Q: The target is a magnesium chelatase sequence from Pseudomonadaceae: MRLHWPRTLLAKGQAALRPEHLRFRSVRGGARQLHCLLLDCSASMLRGDKLALAKGWLLHCAEDCYRQRADLLVIGFAGQRAWLIQAPRRASANSRGWIAPLGAGGGSPVDAALTLSEREIGNWRKRHPGGECGLWLLSDARFRQVPPCPDAADFHVVVDFENDSIALGRAERIAQTWQAEYVRAVLTS

The starting design is a 63-residue minibinder: MSEEELIEELKEQGKERVKEILKKERGVDIDPDDILDAFVTEDYVFVLVRVGNRTMAFIFPLN

The predicted pose of the binder on its target:
Amino acid sequence: MRLHWPRTLLAKGQAALRPEHLRFRSVRGGARQLHCLLLDCSASMLRGDKLALAKGWLLHCAEDCYRQRADLLVIGFAGQRAWLIQAPRRASANSRGWIAPLGAGGGSPVDAALTLSEREIGNWRKRHPGGECGLWLLSDARFRQVPPCPDAADFHVVVDFENDSIALGRAERIAQTWQAEYVRAVLTS
Amino acid sequence: MSEEELIEELKEQGKERVKEILKKERGVDIDPDDILDAFVTEDYVFVLVRVGNRTMAFIFPLN
């Protein structure tokens, strides 16, 4: 089976070097990988189980980062701020404990999340020269902004949880602006 | 059945449901290679599929 998305994006786009699988040069270490997950925790994410679905996505990514020995950074954003849910570090085997209690409310300050992500990714790159970073926006994008691409990351994915009867379509517009991979998530009963 | 076998069965059930939905709602028969990934969380099954030029994640509750 060749079903590797988002694992394909984590593995193939960042082809993790196993200690024994050197490719372009004779090096004994591999490039460090960081995955930055931006989780929209705004009030709109409570409709139609959007936040629960986004948490499921986040848990899967965290487990995949653990198996791939990648670093994980998780930023929440809601109200008027963004905050570190998990600072950049090697993913752990058990992420359910800190994911499950995440709540939602308030507005959706995507600009604050992106600013925080660029600072944290920049600091991480200083610690890991030559590292590769992916950024994942997990949101229904029910906000007015179409922000510019956060170029601190090497690739971008937008996972769109919008299921509203009147769709804004902003997550797809963001993905187009960023030249990101776009995934539409659909809860089916 | 082991936990691993149950997880694989839930993934296969989810993939079959996606095929049925796409055939019924869009008249599309998907190729097995269009199924990009499937995974199970405590409450949901996720199935990622390429539909035309778009990627979709169909998500099904387990209960």
């Amino acid at each position: 089976m060749r079903l590797h998305w988002p694992r394909t994006l984590l593995a193939k786009g960042q082809a993790a070097l196993r200690p024994e699988h050197l490719r372009f040069r004779s090096v004994r270490g591999g490039a460090r990988q960081l995955h930055c997950l931006l989780l929209d925790c705004s009030a709109s994410m409570l409709r139609g189980d959007k936040l629960a679905l986004a948490k499921g996505w986040l848990l899967h990514c965290a487990e995949d980062c653990y198996r791939q020995r990648a670093d994980l950074l998780v930023i929440g954003f809601a109200g008027q701020r963004a905050w570190l849910i998990q600072a950049p570090r090697r993913a752990s085997a058990n992420s359910r404990g800190w994911i499950a209690p995440l709540g939602a409310g308030g507005g959706s300050p995507v600009d604050a999340a992106l600013t925080l992500s660029e600072r944290e990714i920049g600091n991480w790159r200083k610690r890991h020269p030559g590292g590769e970073c992916g950024l994942w926006l997990l949101s229904d994008a029910r906000f007015r902004q179409v922000p510019p691409c956060p170029d601190a990351a090497d690739f971008h994915v937008v996972v769109d949880f919008e299921n509203d009867s009147i769709a804004l379509g902003r997550a797809e517009r963001i993905a187009q602006t960023w030249q990101a991979e776009y995934v539409r998530a659909v809860l089916t009963s | 059945m082991s936990e691993e076998e149950l997880i694989e069965e839930l993934k296969e059930q989810g993939k079959e449901r996606v095929k049925e939905i796409l055939k019924k709602e869009r008249g599309v028969d998907i190729d097995p290679d269009d199924i990009l990934d499937a995974f199970v969380t405590e409450d949901y099954v996720f199935v990622l599929v390429r539909v035309g030029n778009r990627t979709m994640a169909f998500i099904f509750p387990l209960n």

Where do they meet?

A: The binder's third strand pairs with the target's backbone from R184 to T188, while its first two strands cover a target helix bearing L53, G56, W57 and H60. All structures and binding effects here come from prediction, not measurement.

Q: In the first trial, what would you expect the binder replacement F60S to do to binding strength?

A: Probably nothing. On the third strand, serine trades phenylalanine's packing against target T188 for a hydrogen bond to it, so either chemistry seems acceptable. The starting design remains the parent sequence, the best so far, against which each trial is compared.

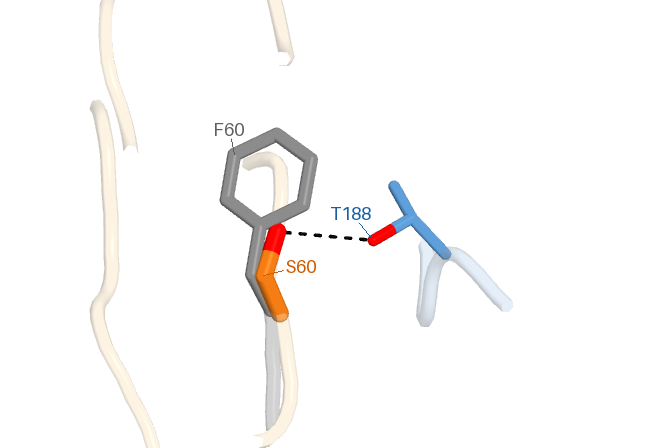
F60S beside target T188, with the old side chain gray, the new one orange and target residues blue. Throughout, dashed lines are the polar contacts of just the one model drawn; the text follows the consensus of the predictions, so the two can differ.

Q: Say what R54L does to the interaction.

A: It is predicted to tighten it. This third-strand position gives up a salt bridge with target E172, and leucine lies against target Y182 and R184 instead, suggesting that nonpolar contact suits the spot. Binder D37 and Y44 also gain hydrogen bonds to target H60 and D49, respectively. R54L joins the parent sequence.

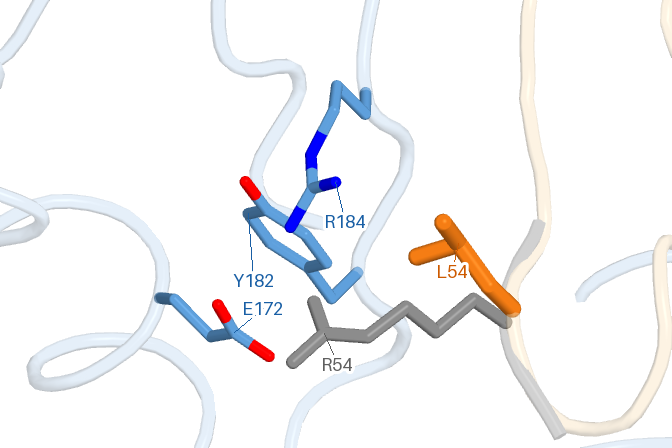
R54L with target E172, Y182 and R184.

Q: What would you expect from R17P and D37E together?

A: Expect much weaker binding. Proline, a poor fit for helices, removes the first helix's hydrogen bond to the backbone of target S189. On the first strand, glutamate still bonds to target H60 and adds a salt bridge to target R25, but the binder moves. This trial cannot separate the two effects.

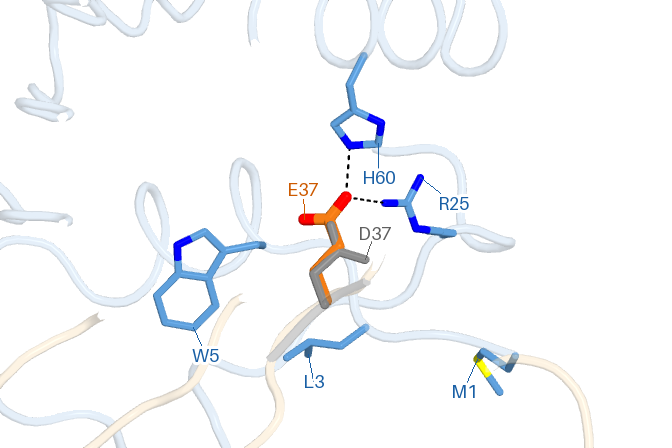
D37E with target M1, L3, W5, R25 and H60.

Q: Does the M56E variant hold on as well as the parent sequence?

A: No, it is predicted to hold less well. The third-strand methionine only grazes target V183, R184 and V186, and glutamate only R184. The binder repositions and its L54 leaves target Y182 and R184, so the cost may be indirect.

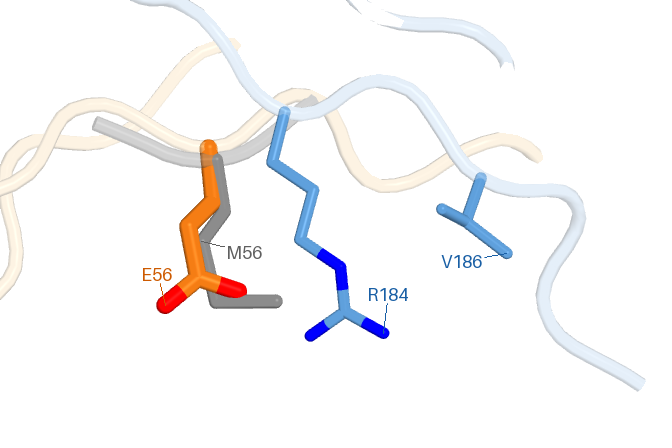
M56E with target R184 and V186.

Q: Is L36I better, worse or a tie?

A: A predicted tie. The first-strand leucine just brushes target L3. With the binder resettled, isoleucine meets target P19 and its backbone hydrogen-bonds to target R23, without evident benefit.

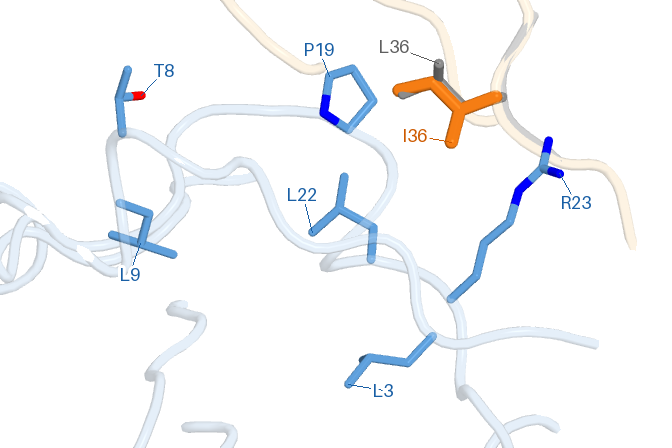
L36I with target L3, T8, L9, P19, L22 and R23.

Q: How would you expect F39L to affect binding strength?

A: Probably weaken it greatly. The first-strand phenylalanine rests against target W57 and H60, and with leucine no reliable arrangement of the complex emerges. A smaller, nonaromatic side chain may cover those rings too poorly.

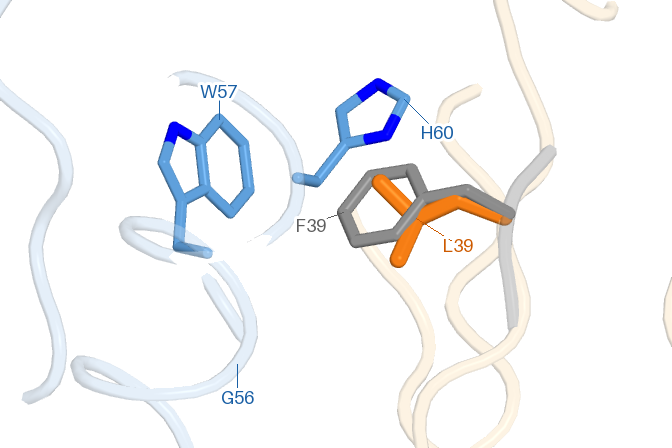
F39L, with the variant laid onto the earlier design's pose, beside target G56, W57 and H60.

Q: What does Y44Q do to the interaction?

A: It loosens it sharply in the prediction. The second-strand tyrosine hydrogen-bonds to target D49 and fits against target A52, L53 and L187. Glutamine only skims target A52, L53 and G56, and binder F46 loses target L53 too. The ring apparently supplies packing that a flexible amide cannot.

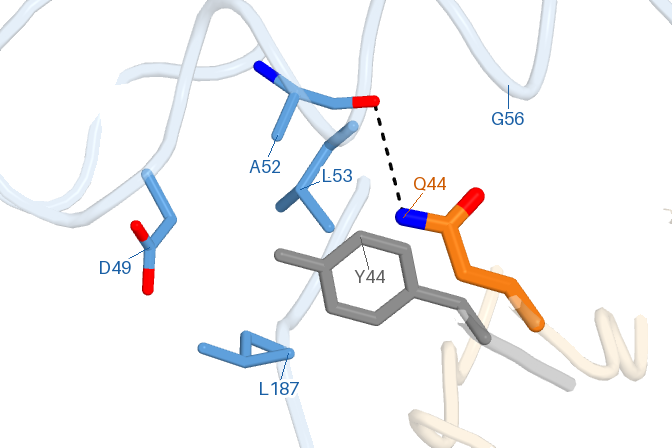
Y44Q with target D49, A52, L53, G56 and L187.

Q: What should we expect from T55W with I59M?

A: Expect far weaker binding. Both third-strand residues keep their backbone pairing and reach further: tryptophan adds target L9, Y182 and E181, and methionine adds target A185. Yet the binder is displaced, its L48 losing target W57 and its A57 losing target A185. Extra bulk may disturb the fit, though neither replacement is isolated.

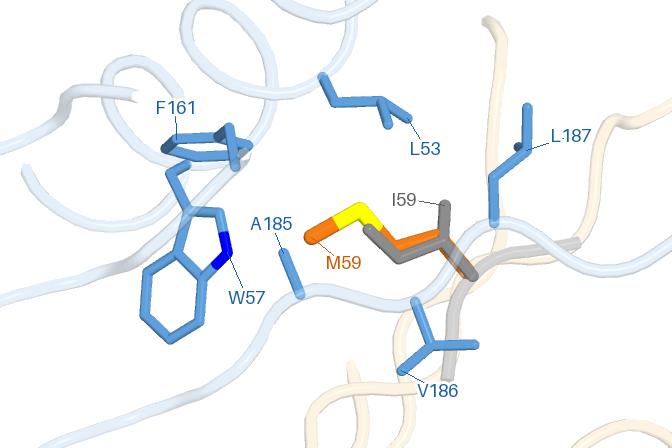
I59M with target L53, W57, F161, A185, V186 and L187.

Q: Does a variant with R50D and A57I hold on as well?

A: No, its predicted hold is weaker. Second-strand position 50 has no lasting target contact before or after. On the third strand, isoleucine keeps alanine's contacts with target W57 and A185 and adds V183, while binder F46 loses target W57. Crowding or the charge reversal could be responsible.

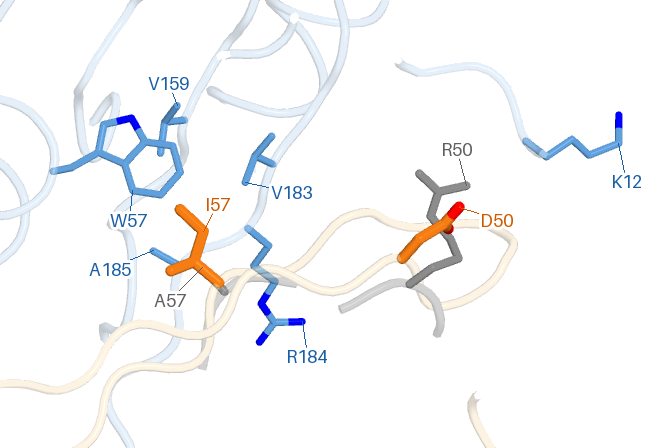
A57I and R50D with target K12, W57, V159, V183, R184 and A185.

Q: Better, worse or a tie for R17E?

A: Far worse, as modelled. The helix's hydrogen bond to the target S189 backbone disappears and the binder sits differently. Neither glutamate nor the earlier proline can donate a side-chain hydrogen bond as arginine does, which may explain both results.

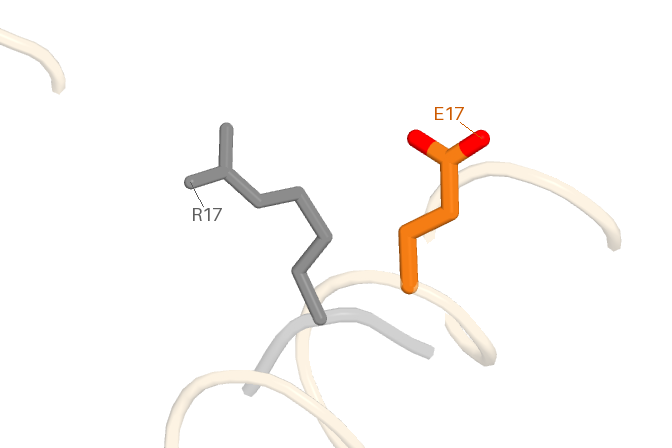
R17E, with the old binder laid onto the new pose and no target residue near enough to draw.

Q: What would D37L do to binding strength?

A: Probably weaken it a great deal. Leucine still touches target H60 but cannot make aspartate's hydrogen bond, and the binder moves. A polar partner for that histidine seems useful, although glutamate's bond did not rescue the variant containing R17P.

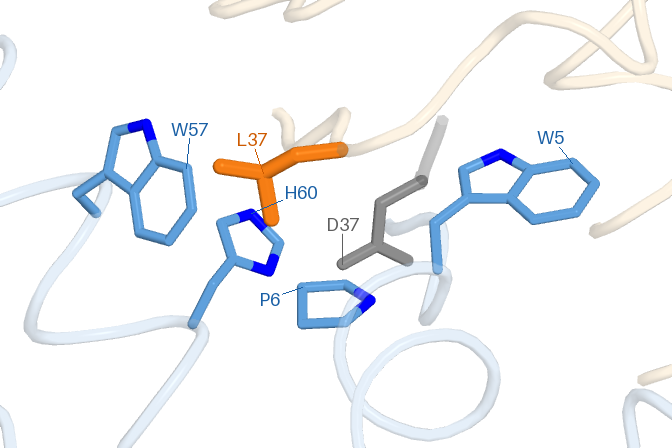
D37L, with the old binder laid onto the new pose, beside target W5, P6, W57 and H60.

Q: Say what L48F does to the interaction.

A: It is computed to loosen it severely. On the second strand, phenylalanine keeps leucine's contact with target W57 and reaches target P19. But the binder reorients, its D37 and Y44 lose their hydrogen bonds, and its R50 nears the similarly charged target R18. The ring may be too bulky here.

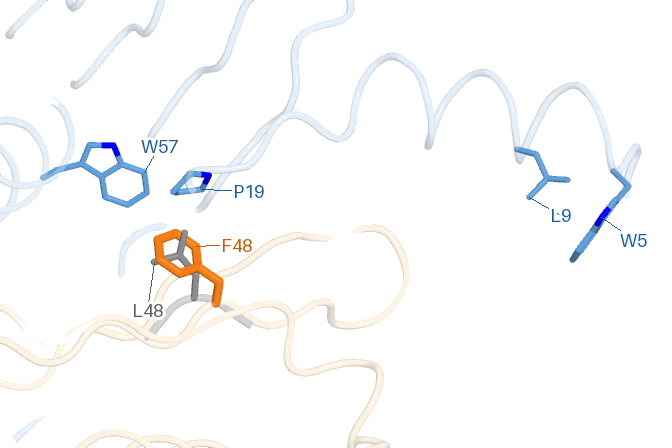
L48F with target W5, L9, P19 and W57.

Q: What would you expect from F39H?

A: Expect much weaker binding. Phenylalanine's fit against target W57 and H60 gives way to a complex that cannot be placed with confidence. Histidine is aromatic but smaller and more polar, so, taken with leucine, it suggests a need for a broad, largely nonpolar ring.

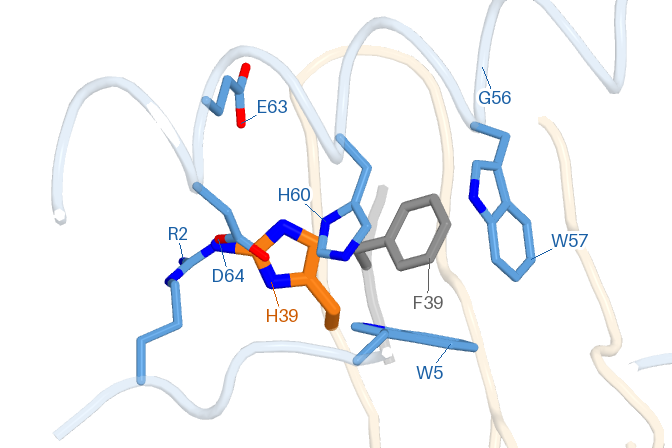
F39H with target R2, W5, G56, W57, H60, E63 and D64.

Q: With F39W and A57V, does the binder hold on as well as before?

A: Yes, and it is predicted to hold even better. Tryptophan retains target W57 and H60 and adds a hydrogen bond to the backbone of target G56, as its ring NH allows. Valine, which suits strands, preserves alanine's contacts and gains target V183. Either or both could account for the gain, and both enter the parent sequence.

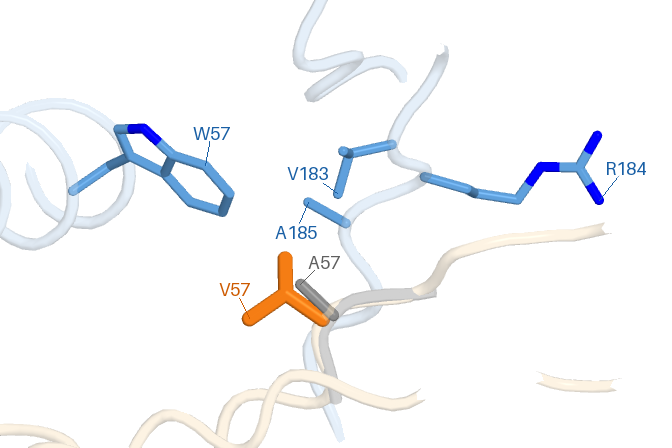
A57V with target W57, V183, R184 and A185.

Q: Is Y44L with V57I better, worse or a tie?

A: Much worse, by prediction. Leucine loses tyrosine's bond to target D49 and its contact with target L187, only grazing target A52 and L53. Isoleucine matches valine's contacts, while binder W39 loses its bond to target G56. The resemblance to Y44Q points toward the missing tyrosine, but isoleucine may contribute.

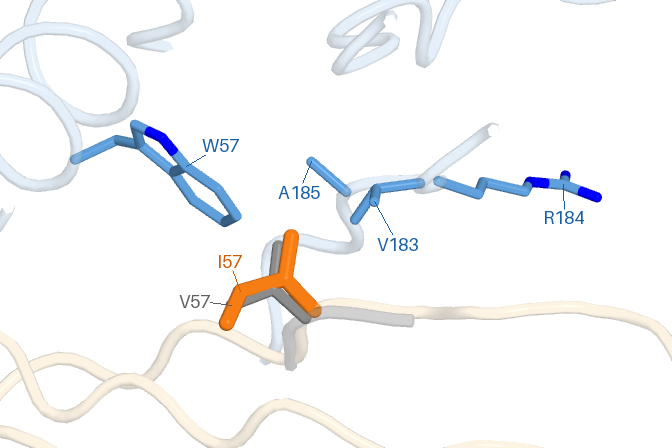
V57I with target W57, V183, R184 and A185.

Q: What would you expect T55I to do to binding strength?

A: Probably nothing. Isoleucine drops threonine's hydrogen bond to target E181 but keeps the contact with target V183 and the backbone pairing with target R184. That side-chain bond appears dispensable, and the parent sequence stays as it is.

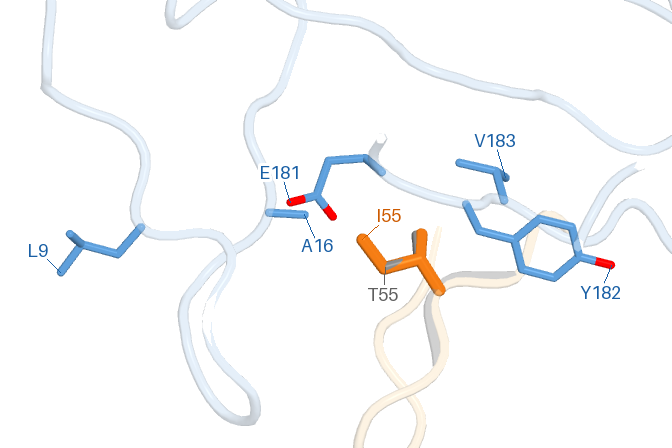
T55I with target L9, A16, E181, Y182 and V183.

Q: Which design is best overall?

A: The one carrying F39W, R54L and A57V, which has a confidently modelled interface and is predicted to bind better than the starting design: MSEEELIEELKEQGKERVKEILKKERGVDIDPDDILDAWVTEDYVFVLVRVGNLTMVFIFPLN

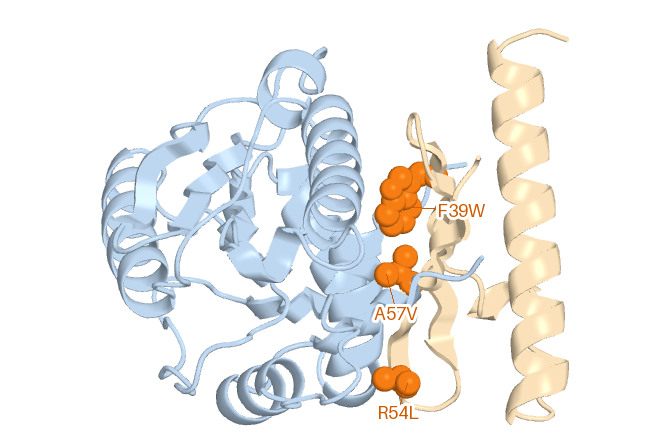
The final complex, with the target pale blue, the binder pale orange and side chains that differ from the start as orange spheres.

Q: What does this target want from a binder?

A: The predictions favor a strand paired with target R184, V186 and T188, with leucine at binder position 54, threonine or isoleucine at 55, a compact nonpolar residue such as valine at 57, and the original isoleucine at 59. Against the target helix, they favor a large aromatic at binder position 39, tyrosine at 44 and leucine at 48. Binder R17 and D37 supply polar links to target S189 and H60, while binder positions 36 and 60 tolerate the changes tried.

The predictions argue against smaller side chains at 39 or 44, phenylalanine at 48, glutamate at 17 or 56, and leucine at 37. Extra bulk along the paired strand is also suspect, though that evidence comes only from combined replacements.